# Shaping a minibinder for a lancelet telomere protein

Our target was protection of telomeres protein 1-like isoform X1, from Branchiostoma lanceolatum.

Target sequence: MSRIDEGAGPSSSNHGNSCHGNSGPGGHQTTTVSGRSYIYTKLSEVKVNTTVNILGAVKFFKPPFRSRGTDYCLVLKLVDPSVPTLEEGLKCLFFAKEESLLPQIRRVGDIVRILRLKVEDFRGAPQGKKGPGFSSLVFNGQLGAPTEPRADTDNYTFENQDEEKVLELRRWVSRTPELNGTTRRRLTRRRGQ

Starting binder sequence: MDKEVLERLFDKIEKYLKEHGDKNLDEFVEELVEELAKADPEGAKDVKEDYEEALEEGYSPKEALEIALIEVVVYYHKLNR

The two are predicted to dock like this:
């Protein structure tokens, strides 16, 4: 995986296999100091029928709702510099019996780390779903915001390399008005609330 | 509403966008809502409301349509659960 460029330009991703690879400050990474580095797939390189680890900013979301069923559904469109628009973003549909089992999104611009995102095909486009081993961390996307995430598990690994990638996304969000709260766009209201 | 109705709806939308882009999209959405209402009046109402709300929030017509179809896509996936 290439290093994310601070200038908000797209960083080339080096690889796409999910799970525990090494990832160091040095890009495609042969070694990691921590010994537990995740390899993140750039959103433009997410492929159907794979399981990937990703980081993205929330461009759009519908809060969890139970339309026509018993499970809650959270809908996300995730973006990064490689796919920065609503149209290009990665759509995710997450279902759970309890809201606490879903990524804890509060606002557009939140940054989400998802481990083991399962990617399915929907009418020719990749679409994210929960799969085995799924976990999420949600960070406020603003520079200077607290660094403690909202997690769907009590036990998670988050190392300096992961923090560095979140910070790079925060810088990008700070330069992107539609993500940092300087535009007036708001979330679509959930029906029945 | 069954899965085949929804697949035909998605086919029609994809064809329109391929052939026309966002030209006259408001009129297309109105026709789409009327057709959907024949099989799913509540879903059609939701699509119309979500589309109009997204336009009010400043989304383009194409973006508004994608947003309005989110719950239709969610329903489609629930038919498979």

Every structure and outcome here came from a predictive model rather than a measurement, and real binding may differ.

## The charged rim

Round 1 combined E14W, D46Y and K78Y. In the binder, Glu14 on helix 1 had formed a salt bridge with target Arg123, and Asp46 on helix 3 with target Arg191. Lys78 on helix 4 had touched target Phe95 and hydrogen-bonded to the backbone of target Ser67. Predicted binding was far weaker. The model could not place the binder reliably, perhaps because aromatic rings could not replace the charge pairs.

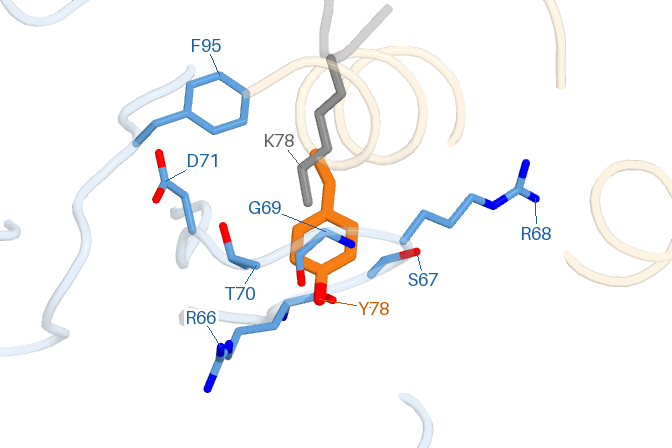
K78Y overlaid on the earlier pose, with the old side chain gray, the new one orange and target residues, including Ser67 and Phe95, blue. In every panel, a dashed line is a polar contact in that particular model; a bond that most other predictions lack is treated as absent in the text.

Round 2 tried D11W, G43Y and E57D. Binder Asp11 had paired with target Arg123, Gly43 had grazed target Arg68, and Glu57 had hydrogen-bonded to the backbone of target Arg186. Predicted affinity fell sharply. Neither new ring found a lasting partner, and binder Asp57 took up target Arg185 while binder Tyr59 and Glu63 let go of it, apparently a poor exchange.

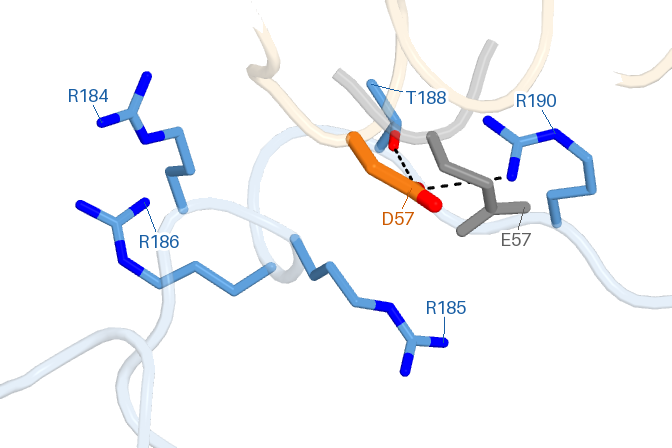
E57D beside target Arg185 and Arg186.

Round 3 brought D11S, K62R and E71L. Binder Asp11 and Lys62 had paired with target Arg123 and Glu87, respectively, while binder Glu71 had bridged to the target's Lys62 and Arg191. This was a poorer predicted binder. The pose moved, binder Ser11 and Arg62 only brushed their partners, and Leu71 leaned on target Lys62 and Val75. The new packing probably did not repay the lost salt bridges.

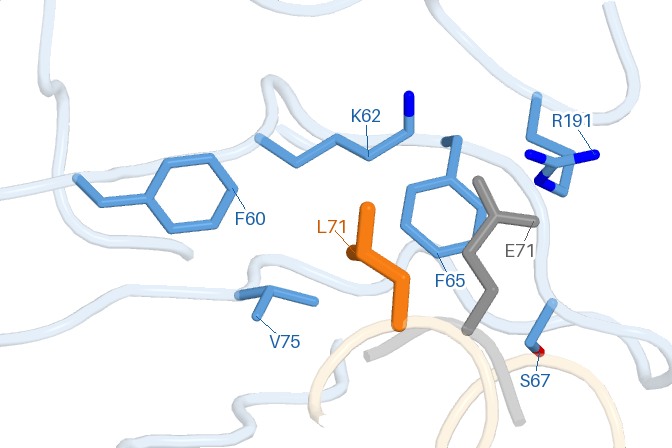
E71L among target Lys62, Phe65, Val75 and Arg191.

Round 4 introduced D46I, D50E and K78H. Both binder aspartates had paired with target Arg191, Asp50 also with target Lys62, and binder Lys78 had met target Ser67 and Phe95. Predicted binding was essentially unchanged. Binder Ile46 had no steady partner, but Glu50 held target Lys62 and His78 rested against target Ser67. A new bridge from binder Glu7 to target Arg123 may have helped offset the losses. The starting design remained the parent sequence.

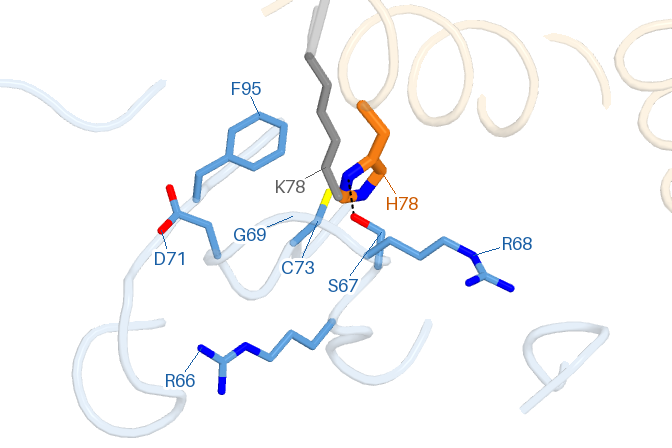
K78H near target Ser67, Arg68 and Phe95.

## Helix 4 and the target's strands

Round 5 paired E66K with V73Y. Binder Glu66 had formed a salt bridge with target Lys77, and Val73 had touched target Phe122. Predicted affinity rose, and this became the parent sequence. Look at the reach of binder Tyr73: it lay against target Lys91, Leu93, Phe122 and Gln127, hydrogen-bonding to that glutamine. Binder Tyr76 also gained a hydrogen bond to target Arg123. Since Lys66 made no lasting contact, the new ring seemed the likelier contributor, though the mutations were not tested apart.

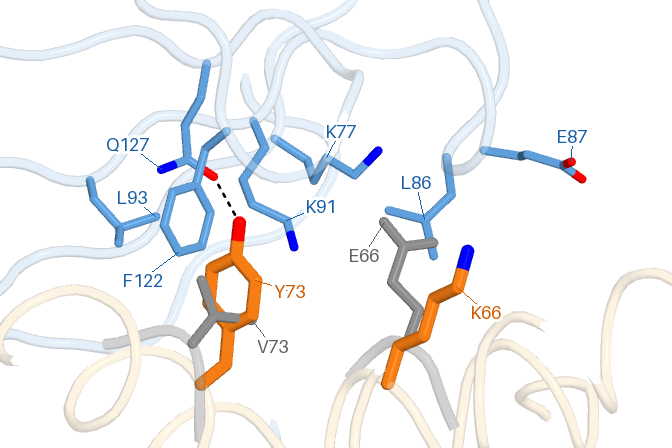
V73Y and E66K with target Lys77, Lys91, Leu93, Phe122 and Gln127.

Round 6 made I67K and H77F. Binder Ile67 had rested on target Phe60, while His77 had touched target Leu93 and Phe122 and hydrogen-bonded to target Glu120 and Gln127. The variant was far inferior by the score. No dependable pose emerged, but placing a charge against a hydrophobic patch and removing hydrogen bonds were both plausible costs.

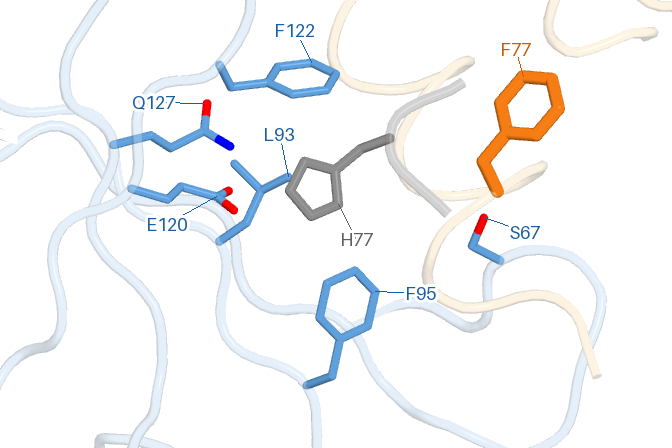
H77F overlaid on the earlier pose, near target Glu120, Phe122 and Gln127.

In round 7 came E7W, E49Q and Y76W. Binder Glu7 had skimmed target Arg123, Glu49 had paired with target Arg189, and Tyr76 had engaged target Phe122 and Arg123. Predicted binding was much weaker. Binder Trp7 now lay against Phe122 and Arg123, while Gln49 and Trp76 lost steady contact. Packing from helix 1 apparently could not replace the tyrosine's contacts and the salt bridge.

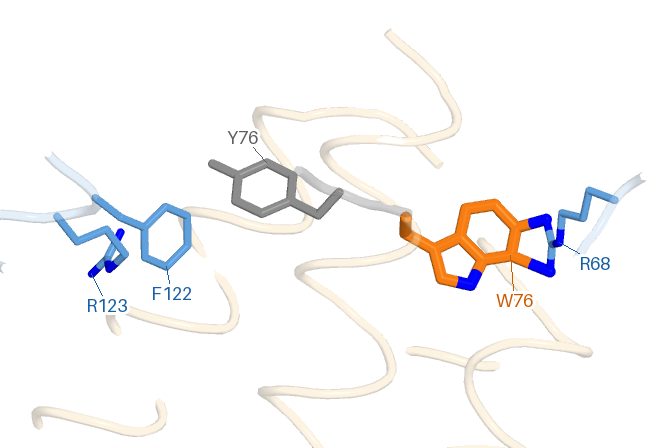
Y76W with target Arg68, Phe122 and Arg123.

Round 8 changed helix 4 through E71M, K78P and N80T. Binder Glu71 had bridged to target Lys62, Lys78 had bonded to the backbone of target Ser67, and Asn80 had touched target Phe122. The result was a much poorer predicted binder. In an altered pose, binder Met71 met target Lys62, Phe65 and Val75, Thr80 met target Phe95, and Pro78 disengaged. Proline lacks a backbone amide hydrogen and may have disturbed the helix, compounding the loss of polar contacts.

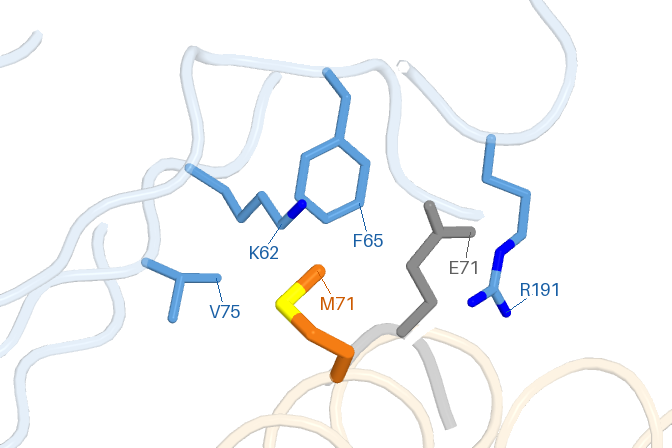
E71M among target Lys62, Phe65, Val75 and Arg191.

## The hydrophobic center and its flanks

Round 9 tested E49W and V74M. Binder Glu49 had paired with target Arg189, and Val74 had nestled among target Phe65, Cys73, Leu93 and Phe95. Predicted affinity fell steeply, leaving the binder's placement uncertain. Methionine may have been too long for the valine's niche, although removing the acid could also have mattered.

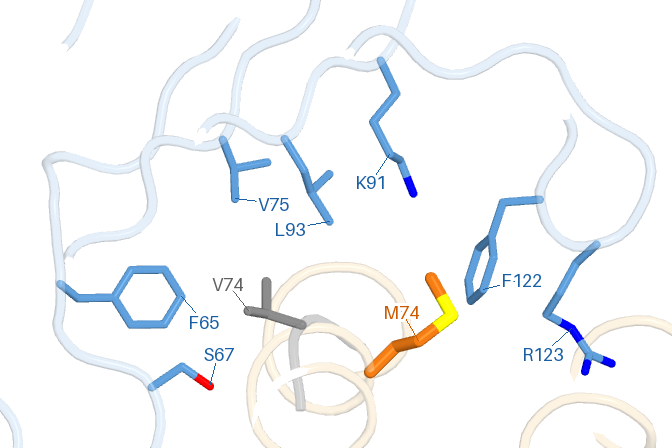
V74M overlaid on the earlier pose, near target Phe65, Val75 and Leu93.

Round 10 combined E14K, I70E and Y73Q. Binder Glu14 had paired with target Arg123, Ile70 had sat against target Phe60, Lys62, Phe65 and Val75, and Tyr73 had covered the patch around target Leu93 and Gln127. By the score, this was far inferior. With no trustworthy pose, we can only infer why: lysine would face a like charge, glutamate a largely oily surface, and glutamine would offer less packing than a ring.

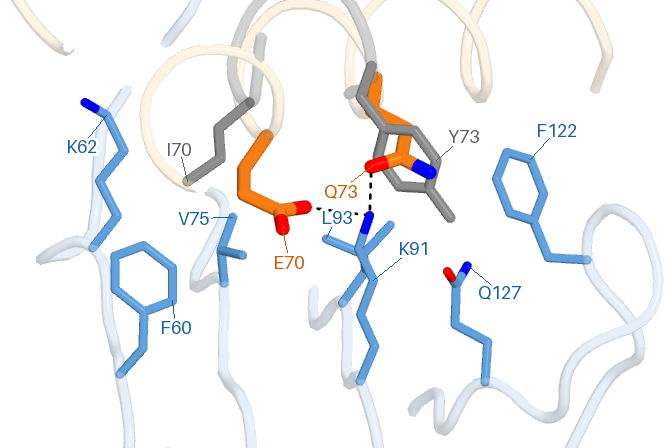
Y73Q and I70E with target Phe60, Val75, Leu93 and Gln127.

Round 11 made D11K and I70L. Binder Asp11 had bridged to target Arg123, and Ile70 had occupied that same patch by target Phe60. Predicted binding was far weaker, and the model settled on no clear arrangement. Repulsion from the arginine was one possible cause. But remember that leucine branches differently from isoleucine, so it too may have fitted poorly.

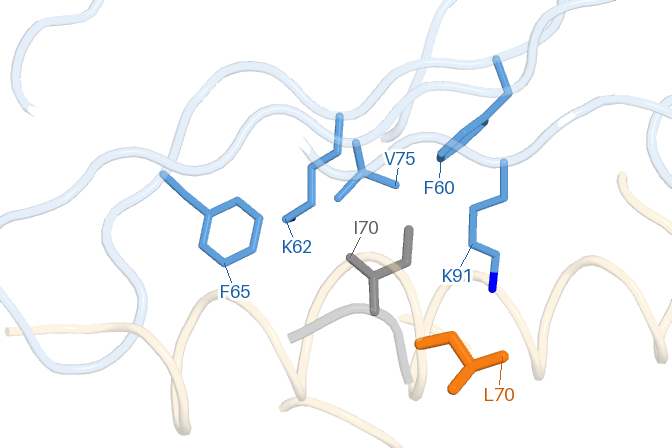
I70L overlaid on the earlier pose, beside target Phe60, Phe65 and Val75.

## The Leu187 loop and the surface around Phe122

Round 12 brought E14R and E53L. Binder Glu14 had paired with target Arg123, while Glu53 had only glanced off target Leu187 and Thr188. This was a far poorer predicted binder. It could not be positioned with confidence. Setting arginine against arginine seemed a likely cost, though the leucine's share was unknown.

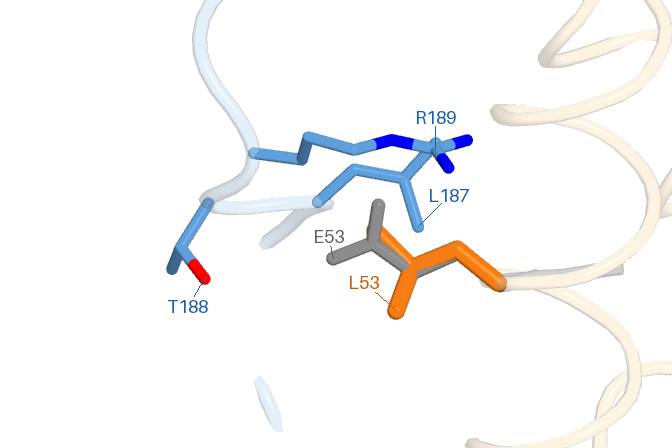
E53L overlaid on the earlier pose, near target Leu187, Thr188 and Arg189.

Round 13 introduced E57L, G58S and H77Y. Binder Glu57 had lightly touched the target loop around Leu187, Gly58 had lacked a steady partner, and His77 had hydrogen-bonded to target Glu120 and Gln127 beside Leu93 and Phe122. Predicted binding was stronger, and all three mutations entered the parent sequence. Binder Leu57 settled against target Leu187, and Ser58 grazed target Arg184. Tyr77 gave up the Gln127 bond, kept the other contacts and added target Phe95. A larger ring that could still hydrogen-bond may have helped, as may the leucine's packing.

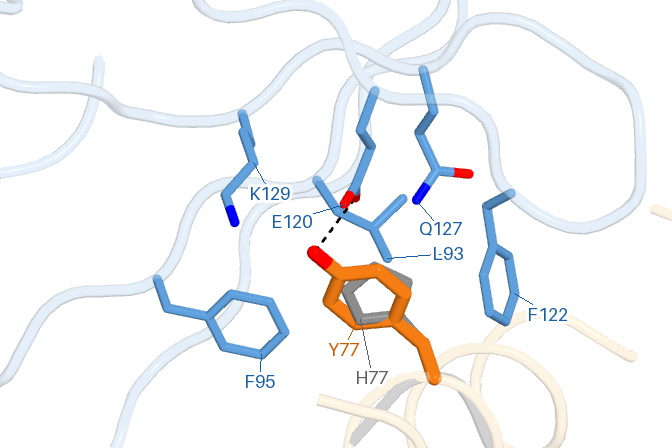
H77Y among target Leu93, Phe95, Glu120 and Phe122.

Round 14 tried E53Q, E71D and Y76V. Binder Glu53 had touched target Leu187, Glu71 had bridged to target Lys62 and Arg191, and Tyr76 had engaged target Phe122 and Arg123. Predicted affinity fell a long way. The binder moved, its Gln53 and Val76 lost hold, and Asp71 retained only the Lys62 bridge. Binder Asp46 and Asp50 also released target Arg191, suggesting that the disruption spread beyond the mutated sites.

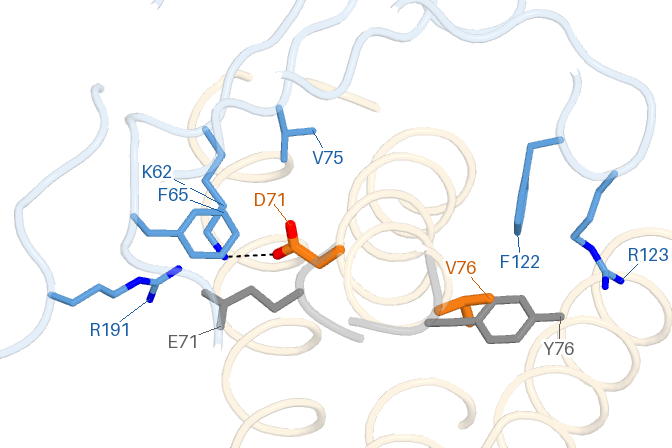
E71D and Y76V with target Lys62, Phe122, Arg123 and Arg191.

Round 15 paired E53Q with Y76F, again changing the binder glutamate against target Leu187 and the tyrosine hydrogen-bonded to target Arg123. The design was markedly inferior by the score. The pose changed, binder Gln53 had no lasting contact, and Phe76 merely brushed target Arg68. Notice that binder Asp46 and Asp50 lost target Arg191 even with Glu71 intact. The missing hydroxyl may have mattered, but E53Q, shared with the previous round, could also explain both results.

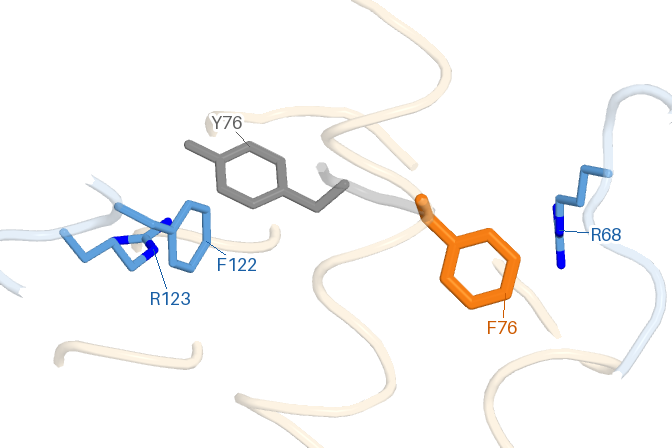
Y76F with target Arg68, Phe122 and Arg123.

Round 16 made D11E, S58D and Y77T. Binder Asp11 had paired with target Arg123, Ser58 had skimmed target Arg184, and Tyr77 had spanned target Leu93, Phe95, Glu120 and Phe122. Predicted binding was much weaker. There was no reliable pose to inspect, but threonine was probably too short to stand in for the ring, and the other mutations may have added to the cost.

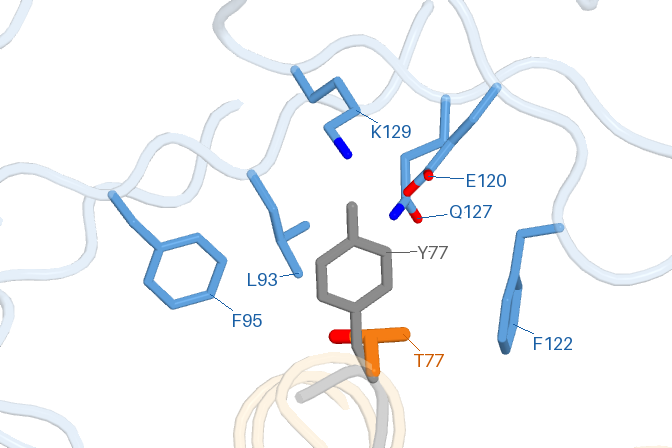
Y77T with target Leu93, Phe95, Glu120 and Phe122.

## The whole interface

The best design was the parent sequence from round 13. Carrying E57L, G58S, E66K, V73Y and H77Y, it was a far better predicted binder than the start.

Final sequence: MDKEVLERLFDKIEKYLKEHGDKNLDEFVEELVEELAKADPEGAKDVKEDYEEALELSYSPKEALKIALIEVYVYYYKLNR

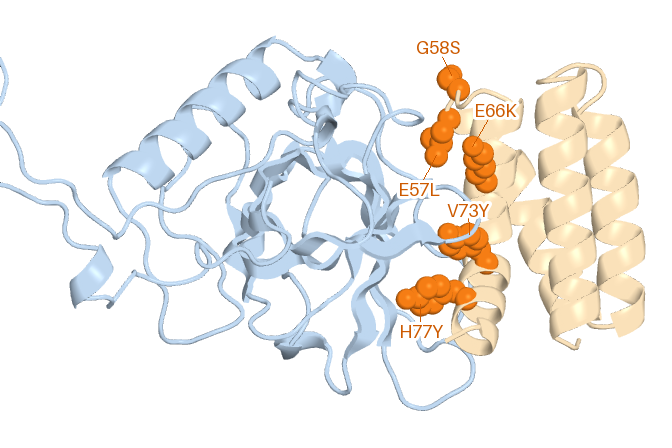
The final complex, with the target pale blue, the binder pale orange and side chains that differ from the start as orange spheres.

So what did this target want? At the center, the predictions favored compact, branched hydrophobic side chains, binder Ile70 and Val74, against the target's strands. Beside them, they favored tyrosines at binder positions 73, 76 and 77, packing around target Phe122 and hydrogen-bonding to target Gln127, Arg123 and Glu120, respectively.

At the rim, they favored acids facing the target's basic residues: binder Asp11 and Glu14 toward target Arg123, and binder Glu71 toward target Lys62 and Arg191. Binder Leu57 offered a hydrophobic partner for target Leu187, while positions 46, 50 and 78 tolerated one joint substitution.

Because mutations always came in groups, each preference remained an inference. With that caution, the predictions argued against positive charges facing target Arg123, charged or reshaped side chains in the hydrophobic center, proline in helix 4, and replacing the tyrosines that supplied both a ring and a hydrogen bond.